Design review: a minibinder against a Campylobacter relaxase/mobilization nuclease domain-containing protein

The target is a relaxase/mobilization nuclease domain-containing protein from Campylobacter.

Target sequence: MLVKFFENNKGGGVGSVYYLLNDRVQEGTAKLLRGDKELTLALINSIEYKHKVTFGSLNFTEKNLTDEVKTEIMDRFEKMLLAGLERDKNFNILWVEHTDKENHLELNFVIPKIELQSLKSLQPYYHKADLSRVDTFKEIINLEYDLSDPNDPIRESTIIGSRKKKALFQNVQELE

Starting binder sequence: MIEELEELIKKLDSKKALALVAEEYPKLSKEQKKKFKKRFAKLVEKFLPDKEKKDVALEIVREIKKYN

Here is the predicted structure of the unmutated complex.
């Protein structure tokens, strides 16, 4: 499993929701797993500041994860990223499953950058503060569920000894 | 082994924790390794809010992966 956070420099955030839920749901290549499209769009549109969403994905090479395992991983990811906050009380999140042309599973998420009780700004992820915590979460999920990591440090360390495990967040820009 | 690793993480004793893993984890059967990995991952999840303990726990996760 890889964790990716995407640059939100395009279209004020609503574009992320339309990208996830456009014609692909009608074709059966996208599935709404959690949340409400219209509520998420309304929250994004209420935000007056520039960066309106945290947008990212959990990417898997495995094709046969059960709905139970997907739900467990999504719940644990939310608790890791948004510790001390409660879904639908403090934050809104939309989860959309994509299957790519090679049947690779993507669990995509959109979080409006608004805290629902205070109506103040919310920052679910900041790379200078949260990179290590998210990387550790990825490592323990991969360990528990025996999931593949194409950026495995053991494989990279056999090439040249100075490669660092920054690669997970370097892939964020490729899915723009 | 899990309980010992938990106490070593709380004490920030990465050296002793890595030595314990290197000694005892390779002795486990394939099924015991699978069960251990599940239990240990859930333990580490509890330490994610604590930067120093999380860093020790991640070192242990990486050591386990060497013997998979």
């Amino acid at each position: 499993m890889l964790v990716k956070f995407f640059e939100n420099n395009k279209g004020g955030g609503v574009g992320s929701v339309y990208y996830l839920l456009n014609d692909r749901v009608q074709e059966g290549t996208a599935k709404l797993l959690r949340g409400d499209k219209e509520l998420t769009l309304a929250l994004i549109n209420s935000i007056e500041y520039k960066h309106k969403v945290t947008f990212g994905s959990l990417n898997f090479t495995e094709k046969n994860l059960t709905d139970e395992v997907k739900t467990e991983i999504m719940d644990r990811f939310e608790k890791m990223l948004l510790a001390g906050l409660e879904r639908d009380k403090n934050f809104n999140i939309l989860w959309v499953e994509h299957t790519d042309k090679e049947n690779h599973l993507e669990l995509n998420f959109v979080i409006p950058k608004i805290e629902l009780q205070s109506l103040k700004s919310l920052q679910p992820y900041y790379h200078k503060a949260d990179l290590s915590r998210v990387d550790t979460f990825k490592e323990i999920i991969n360990l528990e569920y025996d999931l593949s990591d194409p950026n495995d440090p053991i494989r990279e360390s056999t090439i040249i000894g100075s490669r660092k495990k920054k690669a997970l967040f370097q892939n964020v820009q490729e899915l723009e | 082994m899990i309980e010992e690793l938990e106490e070593l993480i709380k004490k920030l004793d990465s050296k002793k924790a890595l030595a314990l893993v290197a000694e005892e984890y390779p002795k486990l059967s394939k099924e015991q390794k699978k069960k251990f990995k599940k239990r240990f991952a859930k333990l580490v999840e509890k330490f994610l809010p604590d930067k120093e303990k999380k860093d020790v726990a991640l070192e242990i996760v990486r050591e386990i992966k060497k013997y998979n």

Every structure and every binding effect described here is a model's prediction, not a laboratory result.

The first candidate makes the mutation P49D on the starting design, which is the incumbent at this point. Computed binding goes up by a large margin. Position 49 is in the binder's loop between helices 3 and 4, where the proline has no steady contact with the target. The aspartate forms a salt bridge with the target's R133, while the binder's R62 loses its salt bridge with the target's D135. A likely reason for the gain is that a negative side chain now sits near a positive one. P49D is carried forward, and this design becomes the incumbent.

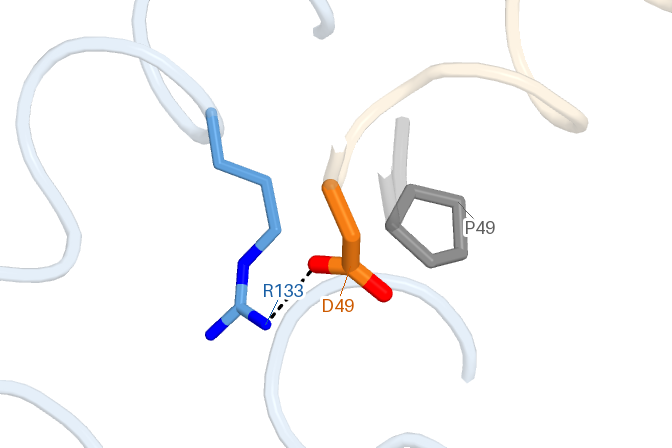
Close-up of P49D, with the old side chain in gray, the new one in orange and the target's R133 in blue. Each close-up shows one of several predicted models, with close polar atoms joined by dashes; a bond that most other predictions lack is treated as absent in the text.

The next candidate adds A41E to the incumbent, and computed binding goes down sharply. A41 is on the binder's helix 3, where its small side chain packs against I140 and E144 of the target. With glutamate there, the model places the binder differently, and E41 rests against V172 and Q173 instead. The larger side chain probably no longer fits the close approach that alanine allows. The incumbent stays.

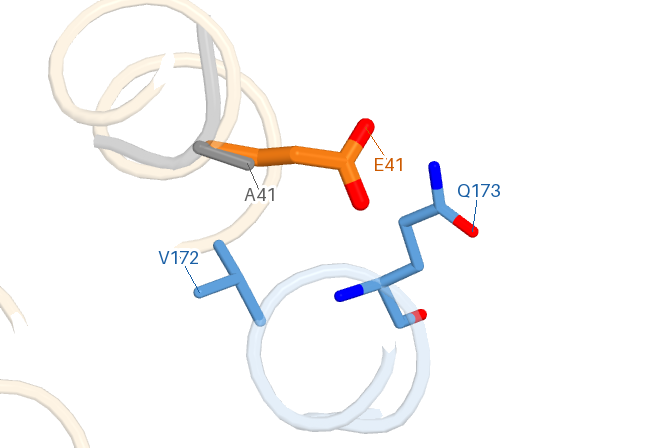
Close-up of A41E, with the old binder laid onto the new pose and the target's V172 and Q173 drawn.

A41L changes the same helix 3 position, this time to a greasy residue. Computed binding again drops a long way. The alanine's packing on the target's I140 and E144 has no dependable replacement, because the model cannot settle on a binding pose for this candidate. Leucine is uncharged, so size is the simplest explanation, though without a trusted pose that remains an inference. The mutation is not kept.

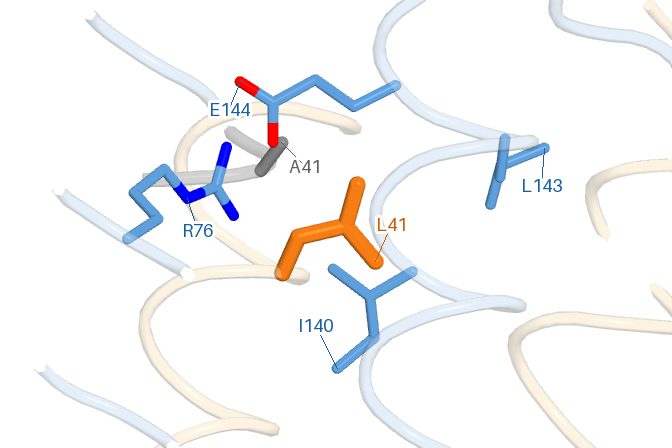
Close-up of A41L, with the target's R76, I140, L143 and E144 drawn.

K38L is also on the binder's helix 3, and it takes computed binding down by a large margin. In the incumbent, K38 lies against the target's E144. L38 lies against the same residue, so the listed contacts do not account for the size of the loss. A plausible reading is that a greasy side chain is a poor partner for a charged residue such as E144. The incumbent is unchanged.

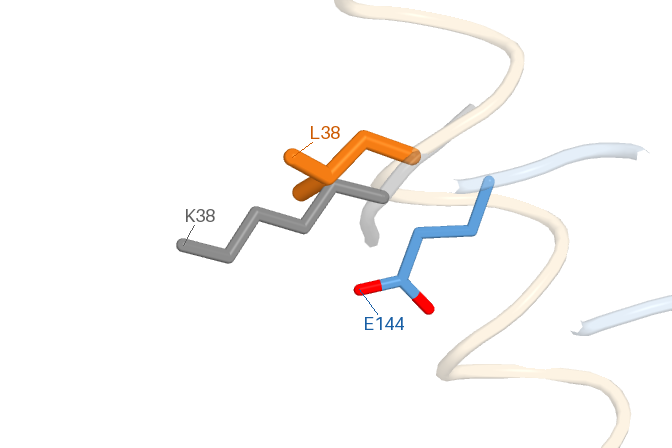
Close-up of K38L, with the target's E144 drawn.

N68F changes the last residue of the binder, in the loop after helix 4. The model has computed binding falling steeply. N68 only grazes the target's L143, and the much larger phenylalanine does no better. Meanwhile the pose shifts: the binder's L48 loses M80, K54 loses S132 and I64 loses L143, while K65 gains a salt bridge with D152. The aromatic ring seems to disturb the fit without finding a surface of its own. N68 is retained.

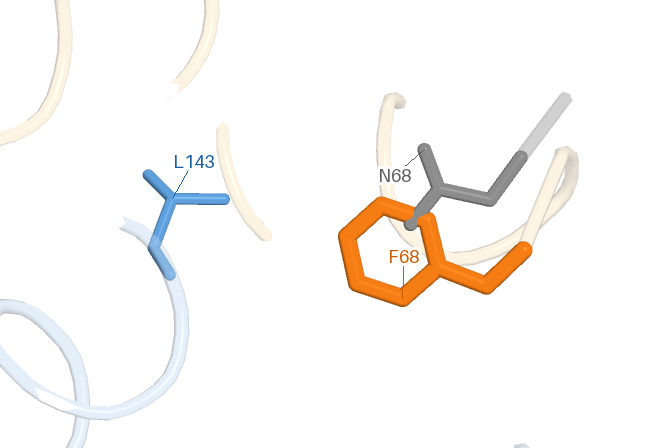
Close-up of N68F, with the old binder laid onto the new pose and the target's L143 drawn.

L48M swaps one greasy residue for another in the binder's loop, and computed binding goes down heavily. L48 packs on the target's M80, R133 and T136, but M48 keeps only T136. The pose shifts too. A41 trades I140 for L143, K54 loses S132, L58 loses T136, and the binder's E45 ends up near the target's E144, which carries the same charge. Being greasy is evidently not enough here; the shape of leucine appears to matter. L48 remains in the incumbent.

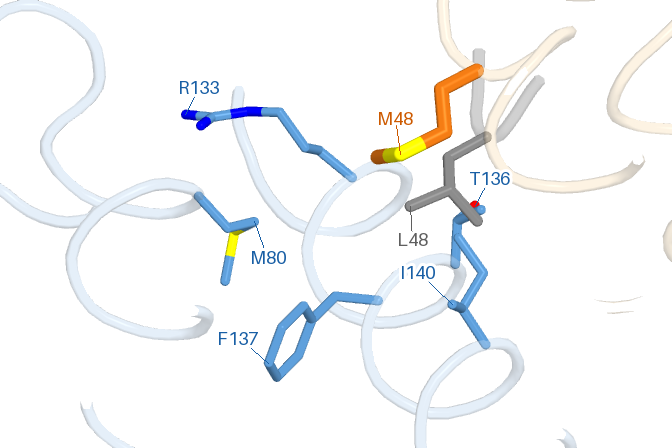
Close-up of L48M, with the target's M80, R133, T136, F137 and I140 drawn.

K37E reverses a charge on the binder's helix 3, and computed binding goes down, plainly though not drastically. K37 packs on the target's L143 and forms a salt bridge with D146. E37 keeps the packing but loses the salt bridge, as expected when a negative side chain faces a negative residue. Other contacts change as well: R62 gains a salt bridge with D135, while D49 loses R133 and I64 loses L143. The charge reversal is the likeliest cause, but perhaps not the only one. The incumbent holds.

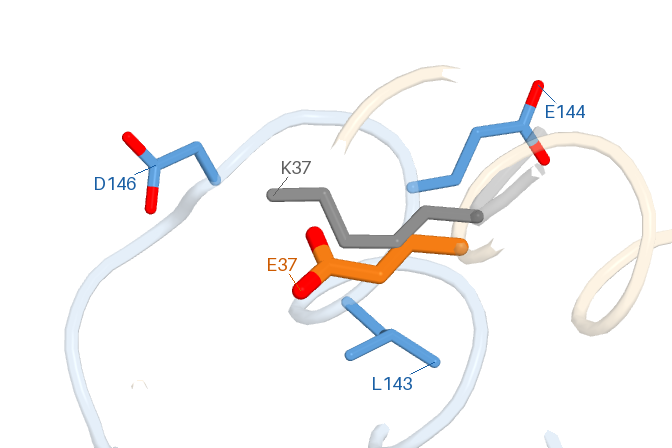
Close-up of K37E, with the target's L143, E144 and D146 drawn.

L48T returns to the binder's loop with a smaller, more polar side chain. Computed binding falls by a large amount. The leucine's packing on M80, R133 and T136 shrinks to a light touch on T136 and I140. The pose shifts, bringing the binder's F40 and A41 onto L143, but A41 loses I140, K38 loses E144 and D49 loses its salt bridge with R133. E45 again sits near the like-charged E144. Threonine probably offers too little greasy surface to hold this spot. L48 is kept.

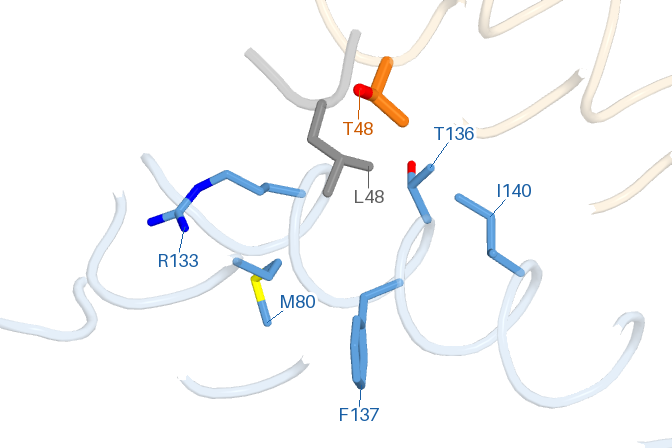
Close-up of L48T, with the target's M80, R133, T136, F137 and I140 drawn.

K38M puts a long, uncharged side chain on helix 3 of the binder, and computed binding goes down by a clear but not extreme amount. As with the lysine, M38 packs on the target's E144, so the contact list again shows no difference that would explain the result. The loss is consistent with a greasy side chain being poorly matched to a charged neighbor. K38 stays in place.

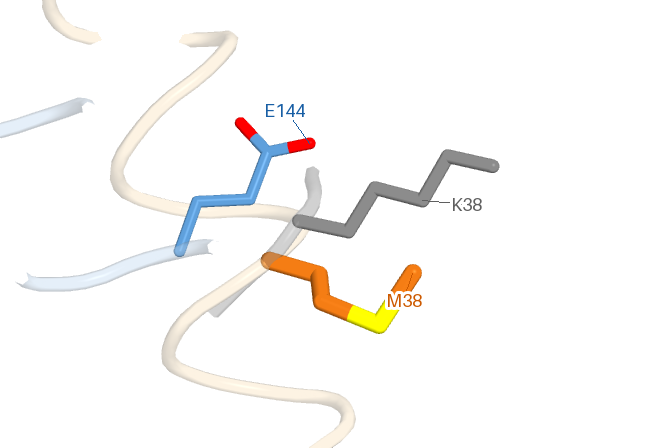
Close-up of K38M, with the target's E144 drawn.

E45Q removes a negative charge from the binder's helix 3 and leaves a side chain of nearly the same size. Computed binding goes down severely. E45 forms a salt bridge with the target's R76 and packs on I140; for Q45 the model finds no pose it can trust. Because glutamate and glutamine are so alike in size, the missing charge opposite R76 is the natural suspect. The incumbent keeps E45.

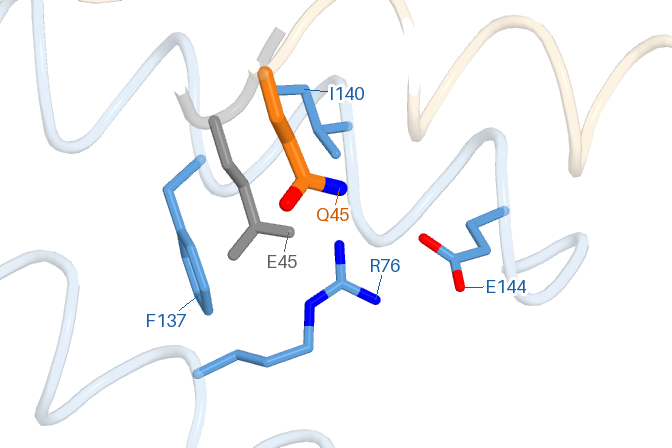
Close-up of E45Q, with the target's R76, F137, I140 and E144 drawn.

E45Y places an aromatic residue at the same position, and computed binding again takes a large fall. The salt bridge with the target's R76 and the packing on I140 give way to a prediction with no reliable placement of the binder. Tyrosine is bulkier than glutamate and also lacks its negative charge, so this candidate alone cannot separate the two effects, but losing the charge fits both changes at this position. E45 remains.

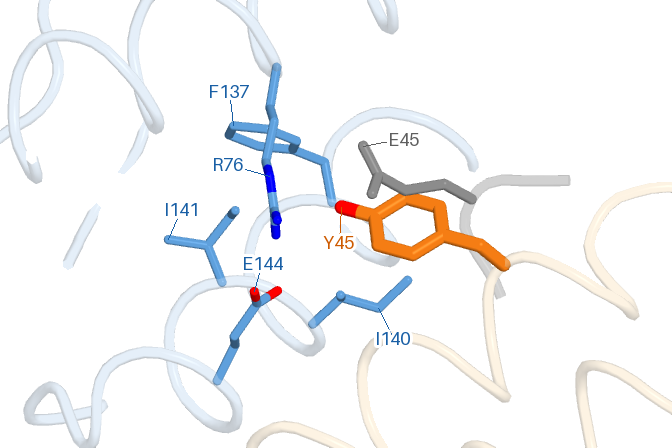
Close-up of E45Y, with the target's R76, F137, I140, I141 and E144 drawn.

K38E reverses the charge at position 38 of the binder, and computed binding hardly moves. E38 still packs on the target's E144, although the two now carry like charges. That could be expected to hurt, so attraction between K38 and E144 is probably not what makes lysine acceptable. A charged side chain of either sign seems to suit this position better than a greasy one. With no gain to bank, the incumbent keeps K38.

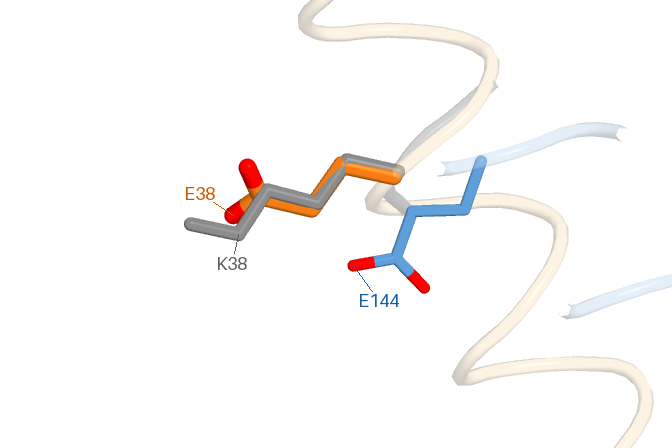
Close-up of K38E, with the target's E144 drawn.

L48F enlarges the greasy side chain in the binder's loop, and computed binding goes down, by a moderate step. F48 keeps the leucine's packing on M80, R133 and T136 and also reaches F137 and I140. On contacts alone this should look like an improvement, so they do not explain the result. The bulky ring may fit at some cost that the contact list does not show. L48 is retained.

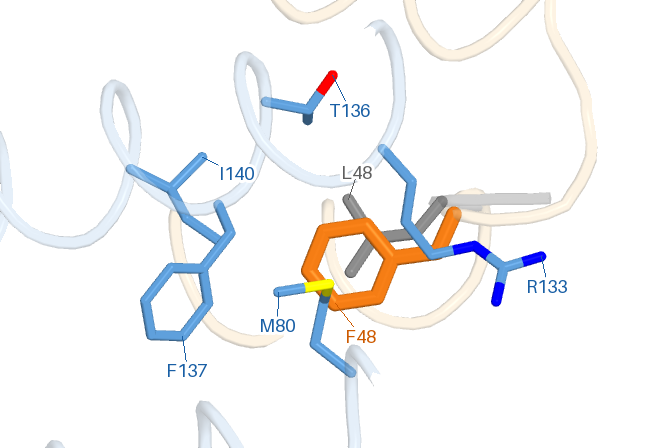
Close-up of L48F, with the target's M80, R133, T136, F137 and I140 drawn.

L58T makes a polar replacement on helix 4 of the binder, and computed binding stays about level. L58 packs on the target's T136 and E139, whereas T58 forms a hydrogen bond to T136. Nearby, V61 and R62 pack on E139 and R62 gains a salt bridge with D135, while D49 loses R133 and I64 loses L143. The new polar contacts plausibly offset the lost packing. The mutation is not carried forward.

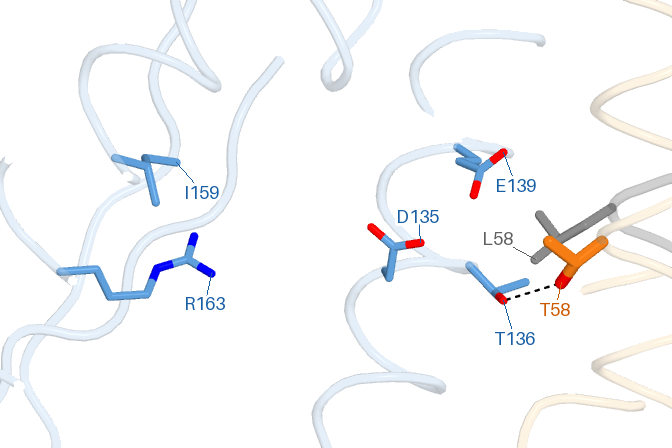
Close-up of L58T, with the target's D135, T136, E139, I159 and R163 drawn.

L58S, a smaller polar replacement at the same position, also leaves computed binding roughly where it was. S58 gives up the leucine's packing and forms a hydrogen bond to the target's E139. R62 picks up a salt bridge with E139 as K65 loses its own, and D49 again loses R133. Here too, polar gains seem to balance the losses, suggesting a tolerant position. The incumbent still has L58.

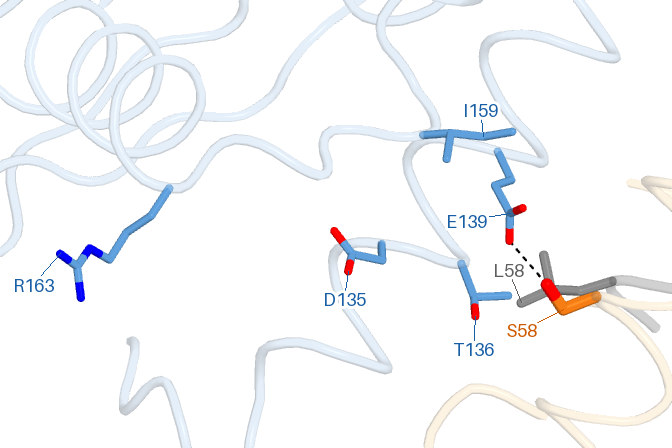
Close-up of L58S, with the target's D135, T136, E139, I159 and R163 drawn.

L48E puts a negative charge in the binder's loop, and computed binding collapses by a large margin. The leucine's packing on M80, R133 and T136 is replaced by nothing dependable, since the model gives no trustworthy pose. R133 might have been a partner for the new charge, but a charged side chain is probably a poor substitute for a greasy one beside M80. L48 stays.

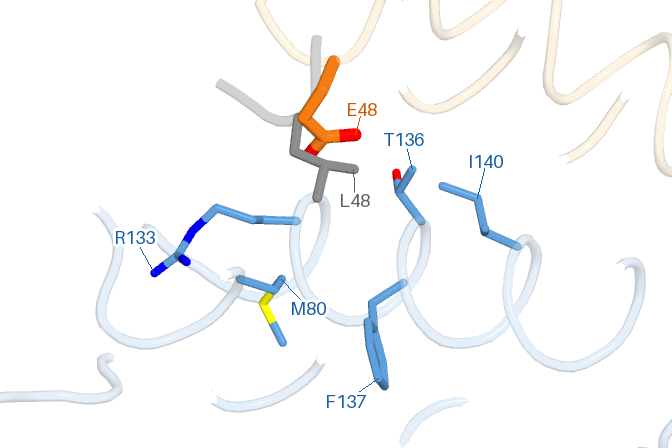
Close-up of L48E, with the target's M80, R133, T136, F137 and I140 drawn.

K54Q replaces a positive side chain with a neutral polar one on the binder's helix 4, and computed binding goes up by a clear step. K54 packs on the target's S132, R133 and T136. Q54 still packs on R133 and T136, and its side chain forms hydrogen bonds to S132, T136 and the backbone of R133. K51 also comes to pack on S132, while the salt bridge between D49 and R133 disappears. Removing a positive charge beside R133 probably helps, along with the new hydrogen bonds. K54Q joins P49D in the new incumbent.

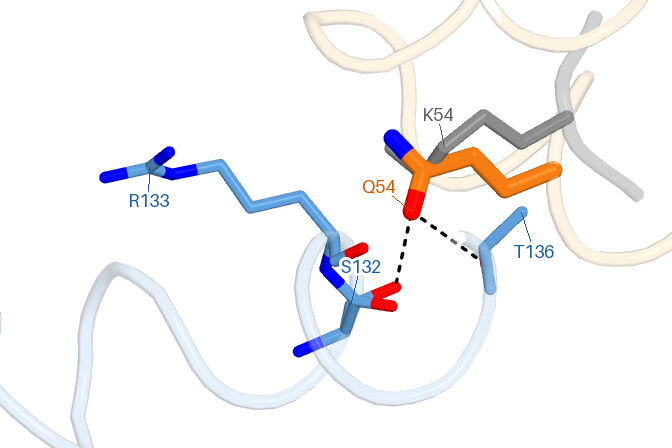
Close-up of K54Q, with the target's S132, R133 and T136 drawn.

V44W puts a large aromatic residue on helix 3 of the binder, and computed binding goes down dramatically. V44 packs only on the target's I140, while W44 spreads over M80, R133, T136, F137 and I140. The surroundings suffer: K37 loses its salt bridge with D146, and A41 loses I140 and E144. E45 gains a salt bridge with K79, and L48 moves onto A83. The tryptophan's bulk probably displaces its neighbors. The incumbent keeps V44.

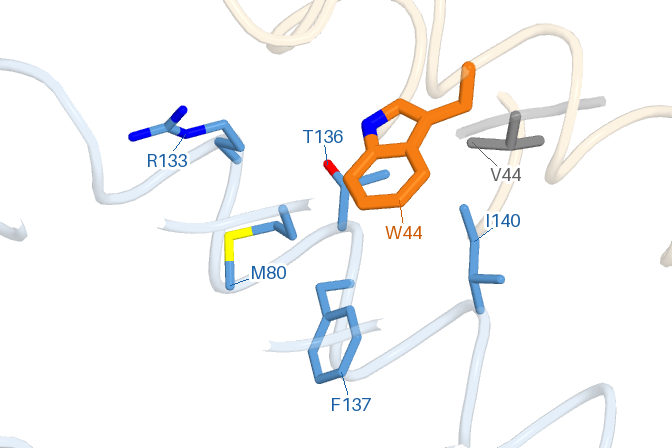
Close-up of V44W, with the target's M80, R133, T136, F137 and I140 drawn.

The overall best is therefore the incumbent carrying P49D and K54Q, whose computed binding is far above that of the starting design, with a confidently predicted interface.

Final binder sequence: MIEELEELIKKLDSKKALALVAEEYPKLSKEQKKKFKKRFAKLVEKFLDDKEKQDVALEIVREIKKYN

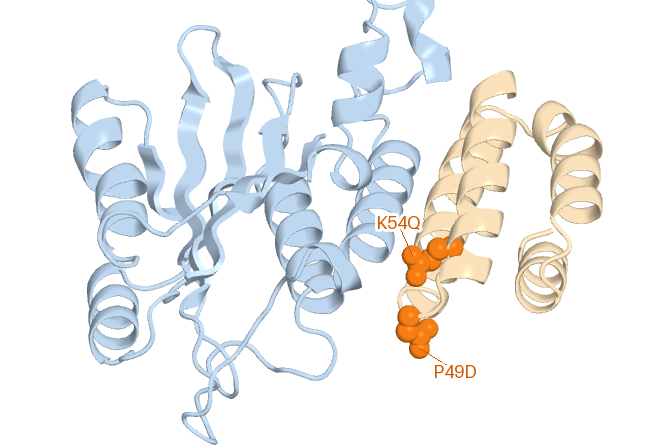
The whole final complex, with the target in pale blue, the binder in pale orange and the side chains that differ from the start as orange spheres.

For this target, the predictions favor a binder that lays two helices and the loop between them against the target's helical surface, with a compact greasy core and well-placed charges around it. In the core, position 48 wants leucine: methionine, threonine, phenylalanine and glutamate all lower computed binding. Position 41 wants something as small as alanine, and position 44 favors valine over tryptophan. V61 and I64 pack on the target's L143 in the final model, but neither has been varied.

Around the core, position 45 needs a negative side chain to pair with the target's R76. Position 37 favors a positive one near D146, although other contacts also changed when it was reversed. K65 bridges to E139 and D152 in the final model, which suits those acidic residues but is untested. Position 38 accepts either charge and disfavors greasy side chains. Position 54 favors glutamine, a neutral hydrogen-bonding residue, over lysine. Position 58 tolerates leucine, threonine or serine.

Position 49 favors aspartate over proline, but the reason is less settled: its salt bridge with R133 is absent from the final model, so losing the proline may matter as well. What to avoid is bulk added for the sake of more contact. Tryptophan at 44 and phenylalanine at 48 both touch more of the target and are still predicted to bind less well, and phenylalanine at 68 disturbs the pose without gaining a firm hold.